# Mutating a nanobody against a Bacteroides fragilis acyltransferase

The target is an acyltransferase from Bacteroides fragilis, possibly one domain of it: MFSHLITIGNNVTITHSTLIAHDASTKRPLGYSKVGKITIGDDVFIGHGSIILGNTSIGNKVIIGAGSVVCKNIPENSVACGNPIRIICTYDEYIKKNKTLLQNSPVSNILFSQKSSKDKEEQAGLLLNKWGYDL

The starting nanobody, numbered sequentially along its chain: EVQLVESGGGLVQTGDSLRLSCAASGSISVFYYMAWFRQAPGKQRELVARVDYNDDIDYADFAKVRFTISRDTAKQTVYLQMSSLRPEDTAVYYCAVYYNSRDYWGQGTQVTVSS

Co-folded model of the target and the binder:
């Protein structure tokens, strides 16, 4: 719990993920734990079940895919995933692609908390081997 | 932003080896790729070698056997090891890095290979 080594910018979403600024793997053999800063910029989304290691920085406008291990710095404007982490495309390319798909894909404009059983059945019926979009 | 400083160029003889270095400095600490390009007099600038964030390497056909790109991320430095140099390798060699949809270029270093 080394939160003083963690800096997080604005508009950051972290979904059930772990930030590890303290690493005790060297404690028993060397008498000291490893520690490293974690810096996360603005407009970052970190997907479910990811692990962010110490001594790493994540730039602005970054999306980290679910189940990723961020073991090295991530440049701004990136979409990355994997263990070890790899860049898949730019953030701008990802958003551009999804804007196009949004125009041509199923869209629900009813908040989940307000969906009826019928609304849910209609949404599910439109999602046949494809992504959709939900308000 | 970023400044790139090439070094290691010079005059060498056919068959010699030469190692080029390019150090990146400034506010940008990680790049989508780092690369070497070259431009001979009267010719278009051409890719020599590139290493991306994922450590995937792309070589021009003329460079695949004789040249090796590598990098030291701690020093923000990319290298080009050139072997079995030929007169046709004579060119200005440019370091380039790519970040946020933009290329940044060094000033270039002259490599001259004599017969």
């Amino acid at each position: 719990m080394f939160s003083h080594l963690i800096t997080i910018g604005n508009n950051v979403t972290i979904t059930h993920s772990t930030l590890i600024a303290h690493d005790a793997s060297t404690k028993r053999p060397l008498g000291y734990s490893k520690v490293g800063k974690i810096t996360i910029g603005d407009d970052v989304f970190i997907g479910h079940g990811s692990i962010i290691l110490g001594n790493t920085s994540i730039g602005n406008k970054v999306i980290i895919g679910a189940g990723s291990v961020v073991c090295k710095n991530i440049p701004e404007n990136s979409v990355a995933c994997g263990n070890p982490i790899r860049i898949i495309c730019t953030y701008d390319e990802y958003i551009k692609k999804n804007k196009t798909l949004l125009q041509n894909s199923p869209v629900s404009n009813i908040l989940f908390s307000q969906k009826s059983s019928k609304d849910k059945e209609e949404q599910a019926g439109l999602l046949l081997n494809k992504w959709g979009y939900d308000l | 932003e970023v400044q790139l400083v090439e070094s290691g160029g010079g005059l060498v003889q056919t068959g010699d080896s030469l190692r080029l270095s390019c150090a990146a400095s400034g506010s940008i600490s990680v790049f989508y790729y780092m690369a070497w390009f070259r431009q001979a007099p009267g010719k278009q600038r051409e890719l020599v070698a590139r290493v991306d964030y994922n450590d995937d390497i792309d070589y021009a056909d003329f460079a695949k056997v004789r040249f090796t790109i590598s990098r030291d991320t701690a020093k923000q430095t990319v290298y080009l090891q050139m072997s079995s140099l030929r007169p046709e390798d004579t060119a200005v060699y440019y370091c380039a890095v790519y970040y946020n949809s933009r290329d940044y270029w060094g000033q270039g270093t002259q490599v001259t290979v004599s017969s």

The structures and binding effects described here are plausible, but they are predictions, not measurements.

1. The first variant carries Y53H in CDR2. The nanobody's Y53 lies against target residues K72, N73, P75 and I87, and hydrogen bonds with K72 and the backbone of N73. The mutation is predicted to diminish binding sharply, and the starting sequence remains the working design. No reliable pose emerges, but the smaller, more polar ring probably cannot cover the same patch.

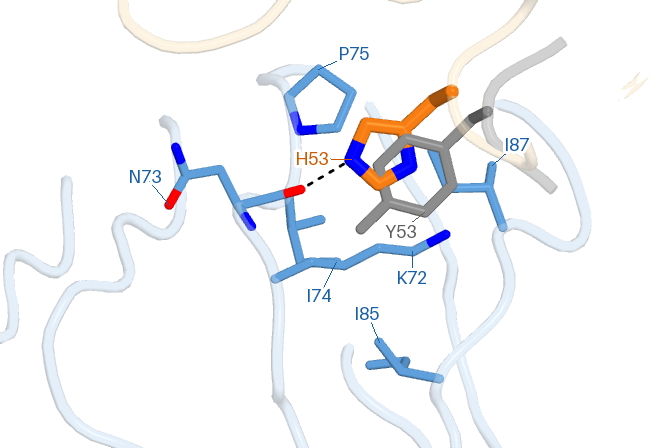
Y53H, with the old side chain in gray, the new one in orange and target residues including K72, N73, P75 and I87 in blue. Only one of the repeated predictions is pictured each time, with dashes for its possible hydrogen bonds; the text follows the consensus of the predictions, so the two can differ.

2. Y32T replaces a CDR1 tyrosine that rests on the target's P75 and T90 and hydrogen bonds to S78 and the backbone of E76 and N77. This variant ranks lower and is set aside. Its placement is uncertain, though threonine may be too short to reach those polar partners.

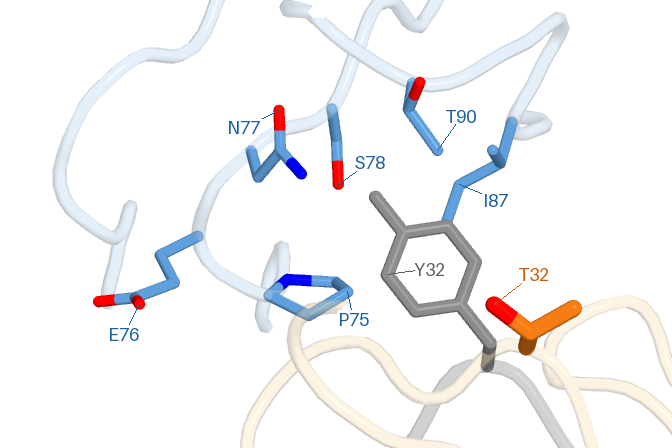
Y32T laid onto the earlier design's pose, with target residues P75 to S78 and T90.

3. Y53M puts methionine in place of the tyrosine spanning the target's K72, N73, P75 and I87. It is far inferior by the score and is dropped. The complex cannot be modelled with confidence. Methionine is hydrophobic but has neither a ring nor a hydroxyl, which suggests that greasy bulk alone is insufficient here.

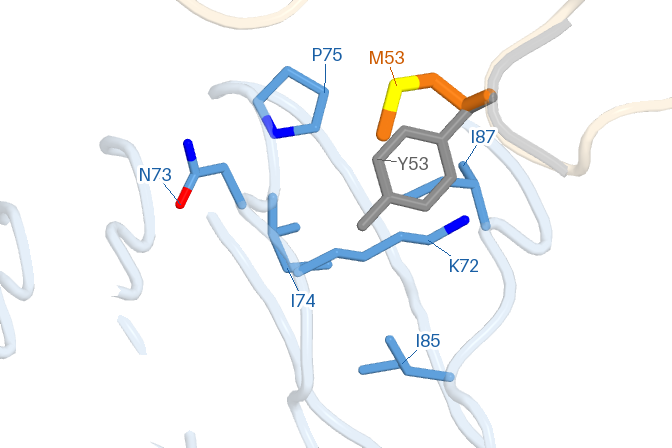
Y53M beside target residues K72, N73, P75 and I87.

4. V30F, Y33L and I57T come together. The nanobody's V30 touches target residues N73 and P75, while its Y33 and I57 make no lasting contact. The trio is predicted to diminish binding, so the working design stands. There is no dependable pose to inspect. Phenylalanine could crowd the target loop, but either of the other mutations might alter the nanobody's own loops.

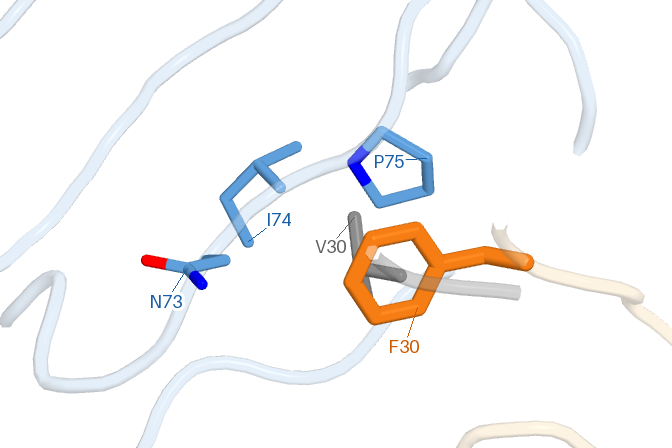
V30F near target residues N73, I74 and P75.

5. V30A and Y32H shrink two CDR1 residues: the valine against the target's N73 and P75, and the tyrosine reaching P75 to S78 and T90. The pair ranks higher and becomes the working design. A30 keeps the valine's partners, while H32 meets the target's P75 and I87 and hydrogen bonds to the E76 backbone. The nanobody's S29 also gains hydrogen bonds with target residues S57 and N73. Smaller side chains may let CDR1 settle closer, though this variant cannot separate the two mutations.

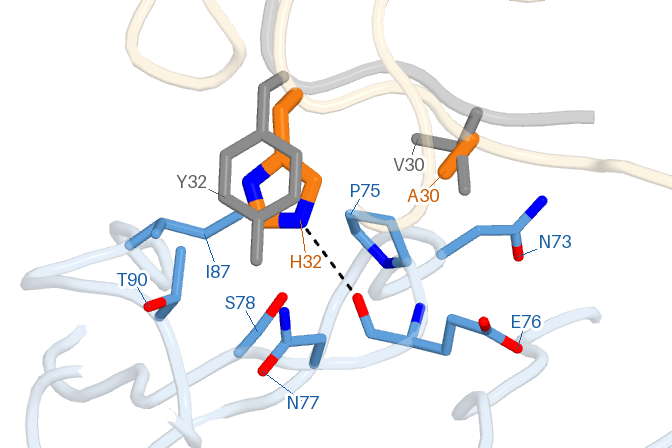
Y32H and V30A with target residues including N73, P75, E76 and I87.

6. The next variant combines S29A, Y99H and S101T. S29 hydrogen bonds to the target's S57 and N73. In CDR3, Y99 leans on and hydrogen bonds to the target's E76, and S101 grazes its N77. The combination is predicted to boost binding, and all three mutations carry forward. A29 still holds the target's N73 through its own backbone, H99 shifts to the target's P75, and T101 stays marginal. The nanobody's N100 gains a hydrogen bond to the target's N77, so a better seated CDR3 is one possible explanation.

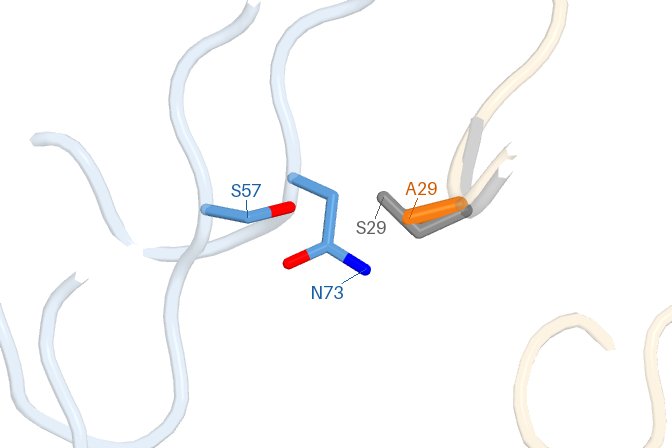
S29A next to target residues S57 and N73.

7. Y53T shortens the tyrosine that covers the target's K72, N73, P75 and I87 and hydrogen bonds to the N73 backbone. The variant ranks far lower and is discarded. No convincing pose is found. Threonine retains a hydroxyl, but presumably holds it too near the main chain to substitute for one at the tip of a ring.

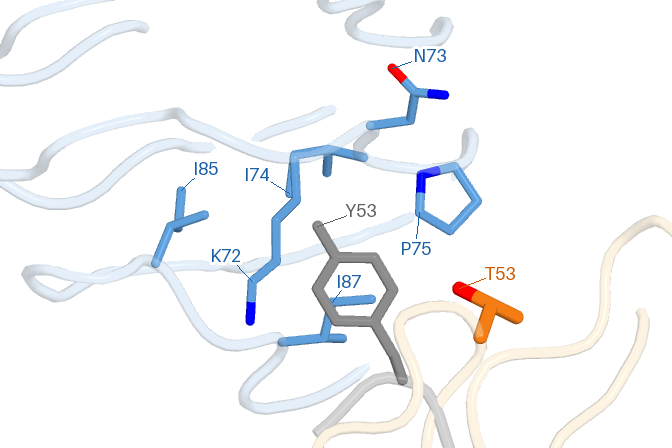
Y53T among target residues K72, N73, P75 and I87.

8. A29S, H32L and H99Y change the alanine on the target's N73 and both histidines on its P75. H32 also hydrogen bonds to the target's S78 and the backbone of E76 and N77. By the score the result is far inferior, and none is kept. The binding geometry is unresolved. Leucine's side chain cannot form hydrogen bonds, making H32L a plausible cause, but its effect is not isolated.

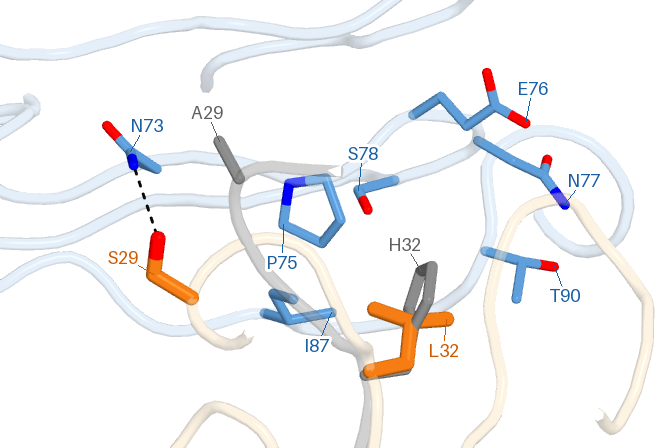
H32L and A29S with target residues N73 and P75 to S78.

9. A29S now appears alone, at an alanine that touches the target's N73 and hydrogen bonds to it through the nanobody backbone. The ranking is essentially unchanged, and the working design keeps alanine. Serine preserves the backbone bond and adds side-chain bonds to the target's S57 and N73, which may only repay the cost of shedding water. This suggests that the gain in variant 6 comes mainly from its CDR3 mutations.

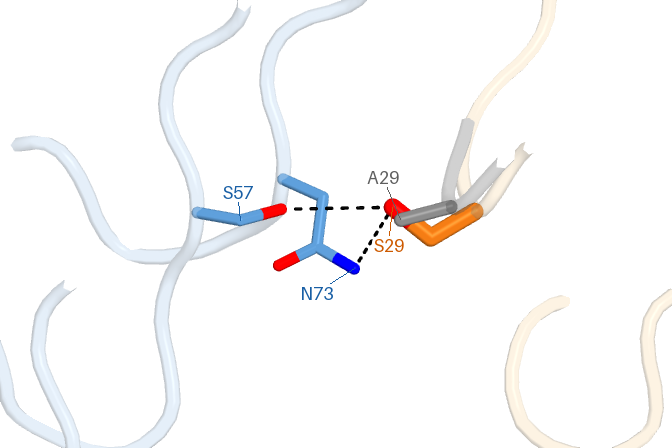
A29S beside target residues S57 and N73.

10. F31Y, N54K and D56W are introduced together. F31 only brushes the target's P75, N54 lies against its R86 and hydrogen bonds to its I87 backbone, and D56 forms a salt bridge with R86. The set is predicted to diminish binding greatly and is left behind. No trustworthy pose results. A likely difficulty is charge, since the variant puts a positive lysine beside the target's arginine while removing a negative partner. Added bulk could matter too.

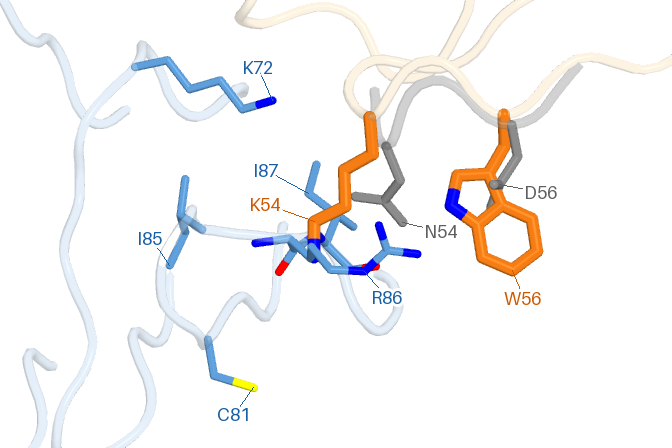
N54K and D56W laid onto the earlier design's pose, near target residues I85, R86 and I87.

11. A30V restores valine where alanine sits against the target's N73 and P75. It ranks lower, so alanine stays. Valine touches the same residues, but the neighbouring A29 loses its packing and backbone hydrogen bond with the target's N73. A close approach between the positive charges of nanobody R71 and target K72 also disappears, evidently without compensating. The branched side chain seems to prop CDR1 away from the surface.

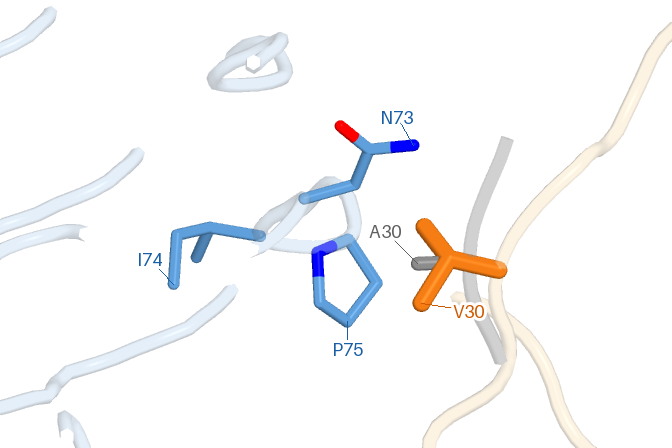
A30V against target residues N73, I74 and P75.

12. Y98R changes a CDR3 tyrosine that has no persistent contact with the target. The variant is superior by the score and takes over as the working design. Arginine makes no persistent contact either, so the interface contacts do not explain the gain.

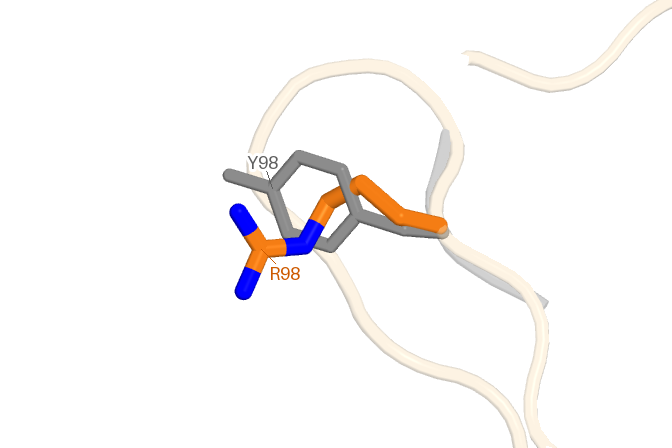
Y98R, with no target residue close enough to be drawn.

13. A29S, A30T and H32R alter the alanines along the target's N73 and P75, plus the histidine that touches P75 and hydrogen bonds to S78 and the N77 backbone. This variant ranks far lower and is not retained. The nanobody adopts a different pose, with S29 on the target's P75, T30 on its E76 and R32 lacking a regular partner. The larger side chains probably fit poorly in the original arrangement, though none can be singled out.

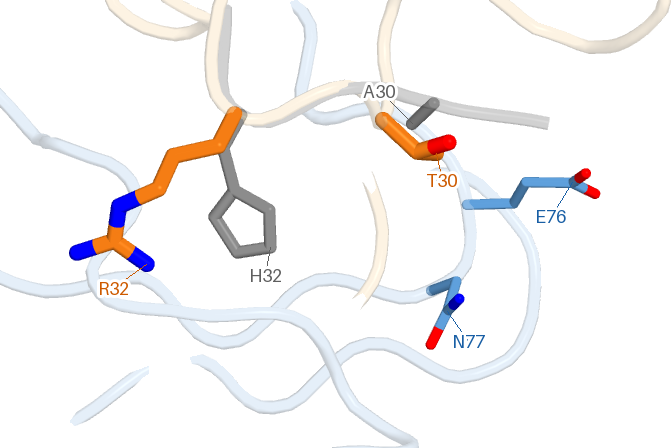
H32R and A30T near target residues E76 and N77, with the old binder laid onto the new pose.

14. A29P, F31L and Y53L replace the alanine bonded to the target's N73, the phenylalanine skimming its P75 and the tyrosine across its K72, N73, P75 and I87. Together they are predicted to diminish binding severely, and the working design is unchanged. In a shifted pose, P29 loses contact, L31 meets the target's P75, S78, I87 and T90, and L53 moves to its I87 and C89. This new packing apparently cannot replace the former hold on N73.

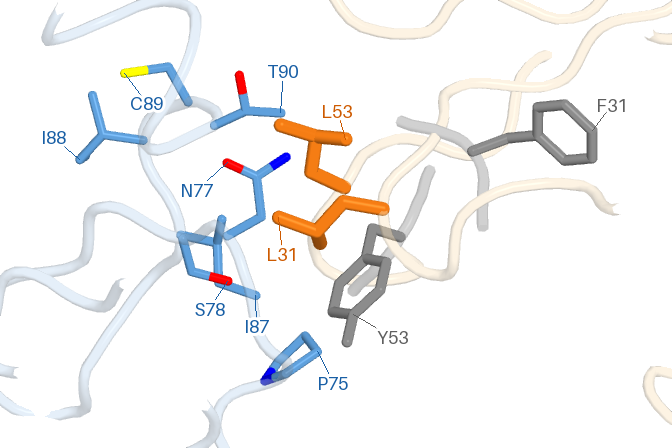
Y53L and F31L with target residues including P75, I87, C89 and T90, with the old binder laid onto the new pose.

15. D56G removes the aspartate that forms a salt bridge with the target's R86. The two designs are about level by the score, and D56 stays. Glycine has no steady contact, which implies that the salt bridge contributes little overall, perhaps because water competes for the charges.

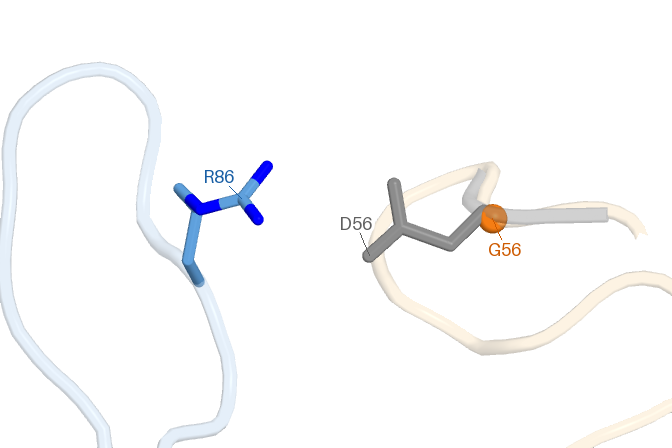
D56G beside target residue R86.

16. N100S trims a CDR3 asparagine that touches and hydrogen bonds to the target's E76 and N77. The mutation is predicted to boost binding and joins the working design. Serine keeps only the hydrogen bond to N77, while the nanobody's H99 gains packing against E76. The shorter side chain may give its neighbour room to approach.

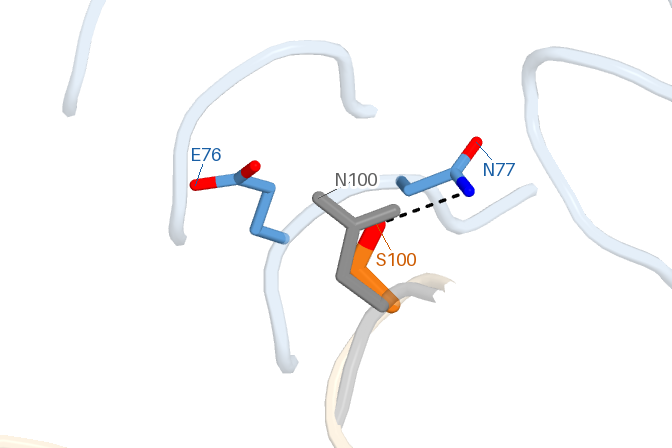
N100S with target residues E76 and N77.

17. N54Y enlarges the asparagine that rests on the target's R86 and hydrogen bonds to the I87 backbone. Far inferior by the score, this variant is dropped. It has no well-defined pose, but a ring would likely crowd the site and forfeit the backbone bond. That reading also fits variant 10, which includes a long lysine here.

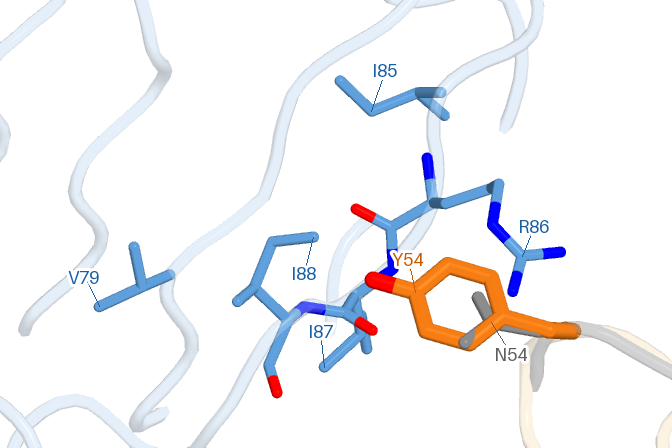
N54Y laid onto the earlier design's pose, with target residues V79 and I85 to I88.

18. A29Y, A30I and S100E enlarge the alanines along the target's N73 and P75 and the serine bonded to its N77. The variant ranks far lower and is not adopted. Y29 loses contact, I30 stays on N73 and P75, and E100 brings a negative charge up against the target's E76. The nanobody's H32 also loses hydrogen bonds to target residues N77 and S78, and its H99 leaves P75. Crowding and charge repulsion may both contribute.

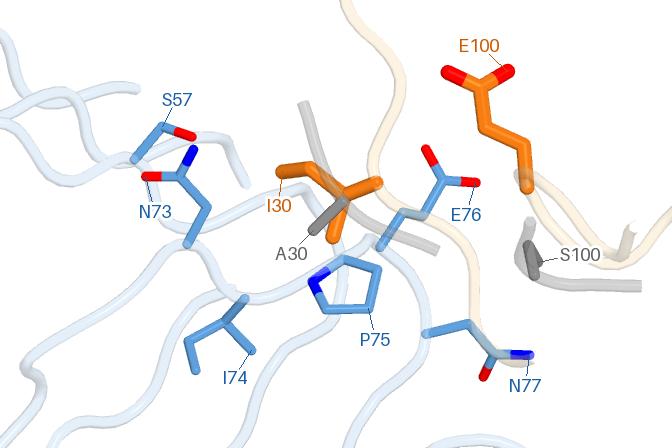
A30I and S100E with target residues including N73, P75, E76 and N77.

The best design overall is variant 16, which carries S29A, V30A, Y32H, Y98R, Y99H, N100S and S101T and ranks far higher than the start: EVQLVESGGGLVQTGDSLRLSCAASGSIAAFHYMAWFRQAPGKQRELVARVDYNDDIDYADFAKVRFTISRDTAKQTVYLQMSSLRPEDTAVYYCAVRHSTRDYWGQGTQVTVSS

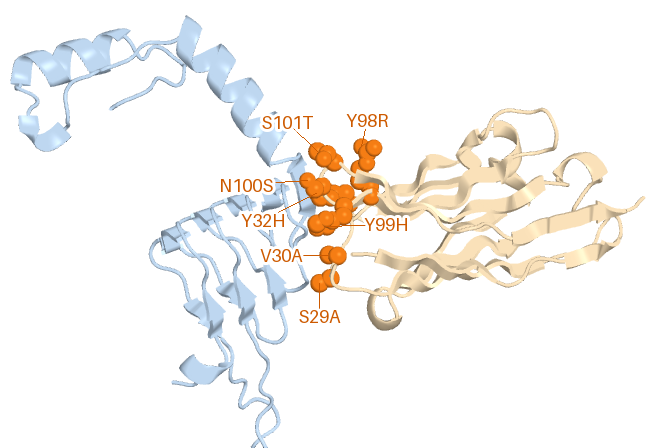
The whole final complex, with the target in pale blue, the nanobody in pale orange and side chains that differ from the start as orange spheres.

This design's confidently predicted interface follows the target from K72 to S78 and extends to R86 and I87. In the nanobody's CDR2, the predictions favor tyrosine at 53, for its broad ring and its reach to the target backbone, and a compact, hydrogen-bonding asparagine at 54. The salt bridge from position 56 appears dispensable.

In CDR1, they favor alanine or serine at 29, alanine at 30, and a polar ring such as histidine at 32 that can lie on the target's P75 and bond to the residues just beyond it. In CDR3, serine is preferred to asparagine at 100. H99 and T101 are supported only as part of a group, and R98 helps for reasons the contacts do not reveal.

The predictions argue against replacing the nanobody's Y53 or adding bulk at 30 or 54. With less certainty, because the evidence comes from combined mutations, they also disfavor proline or tyrosine at 29, leucine or arginine at 32, and an acidic residue at 100 facing the target's E76.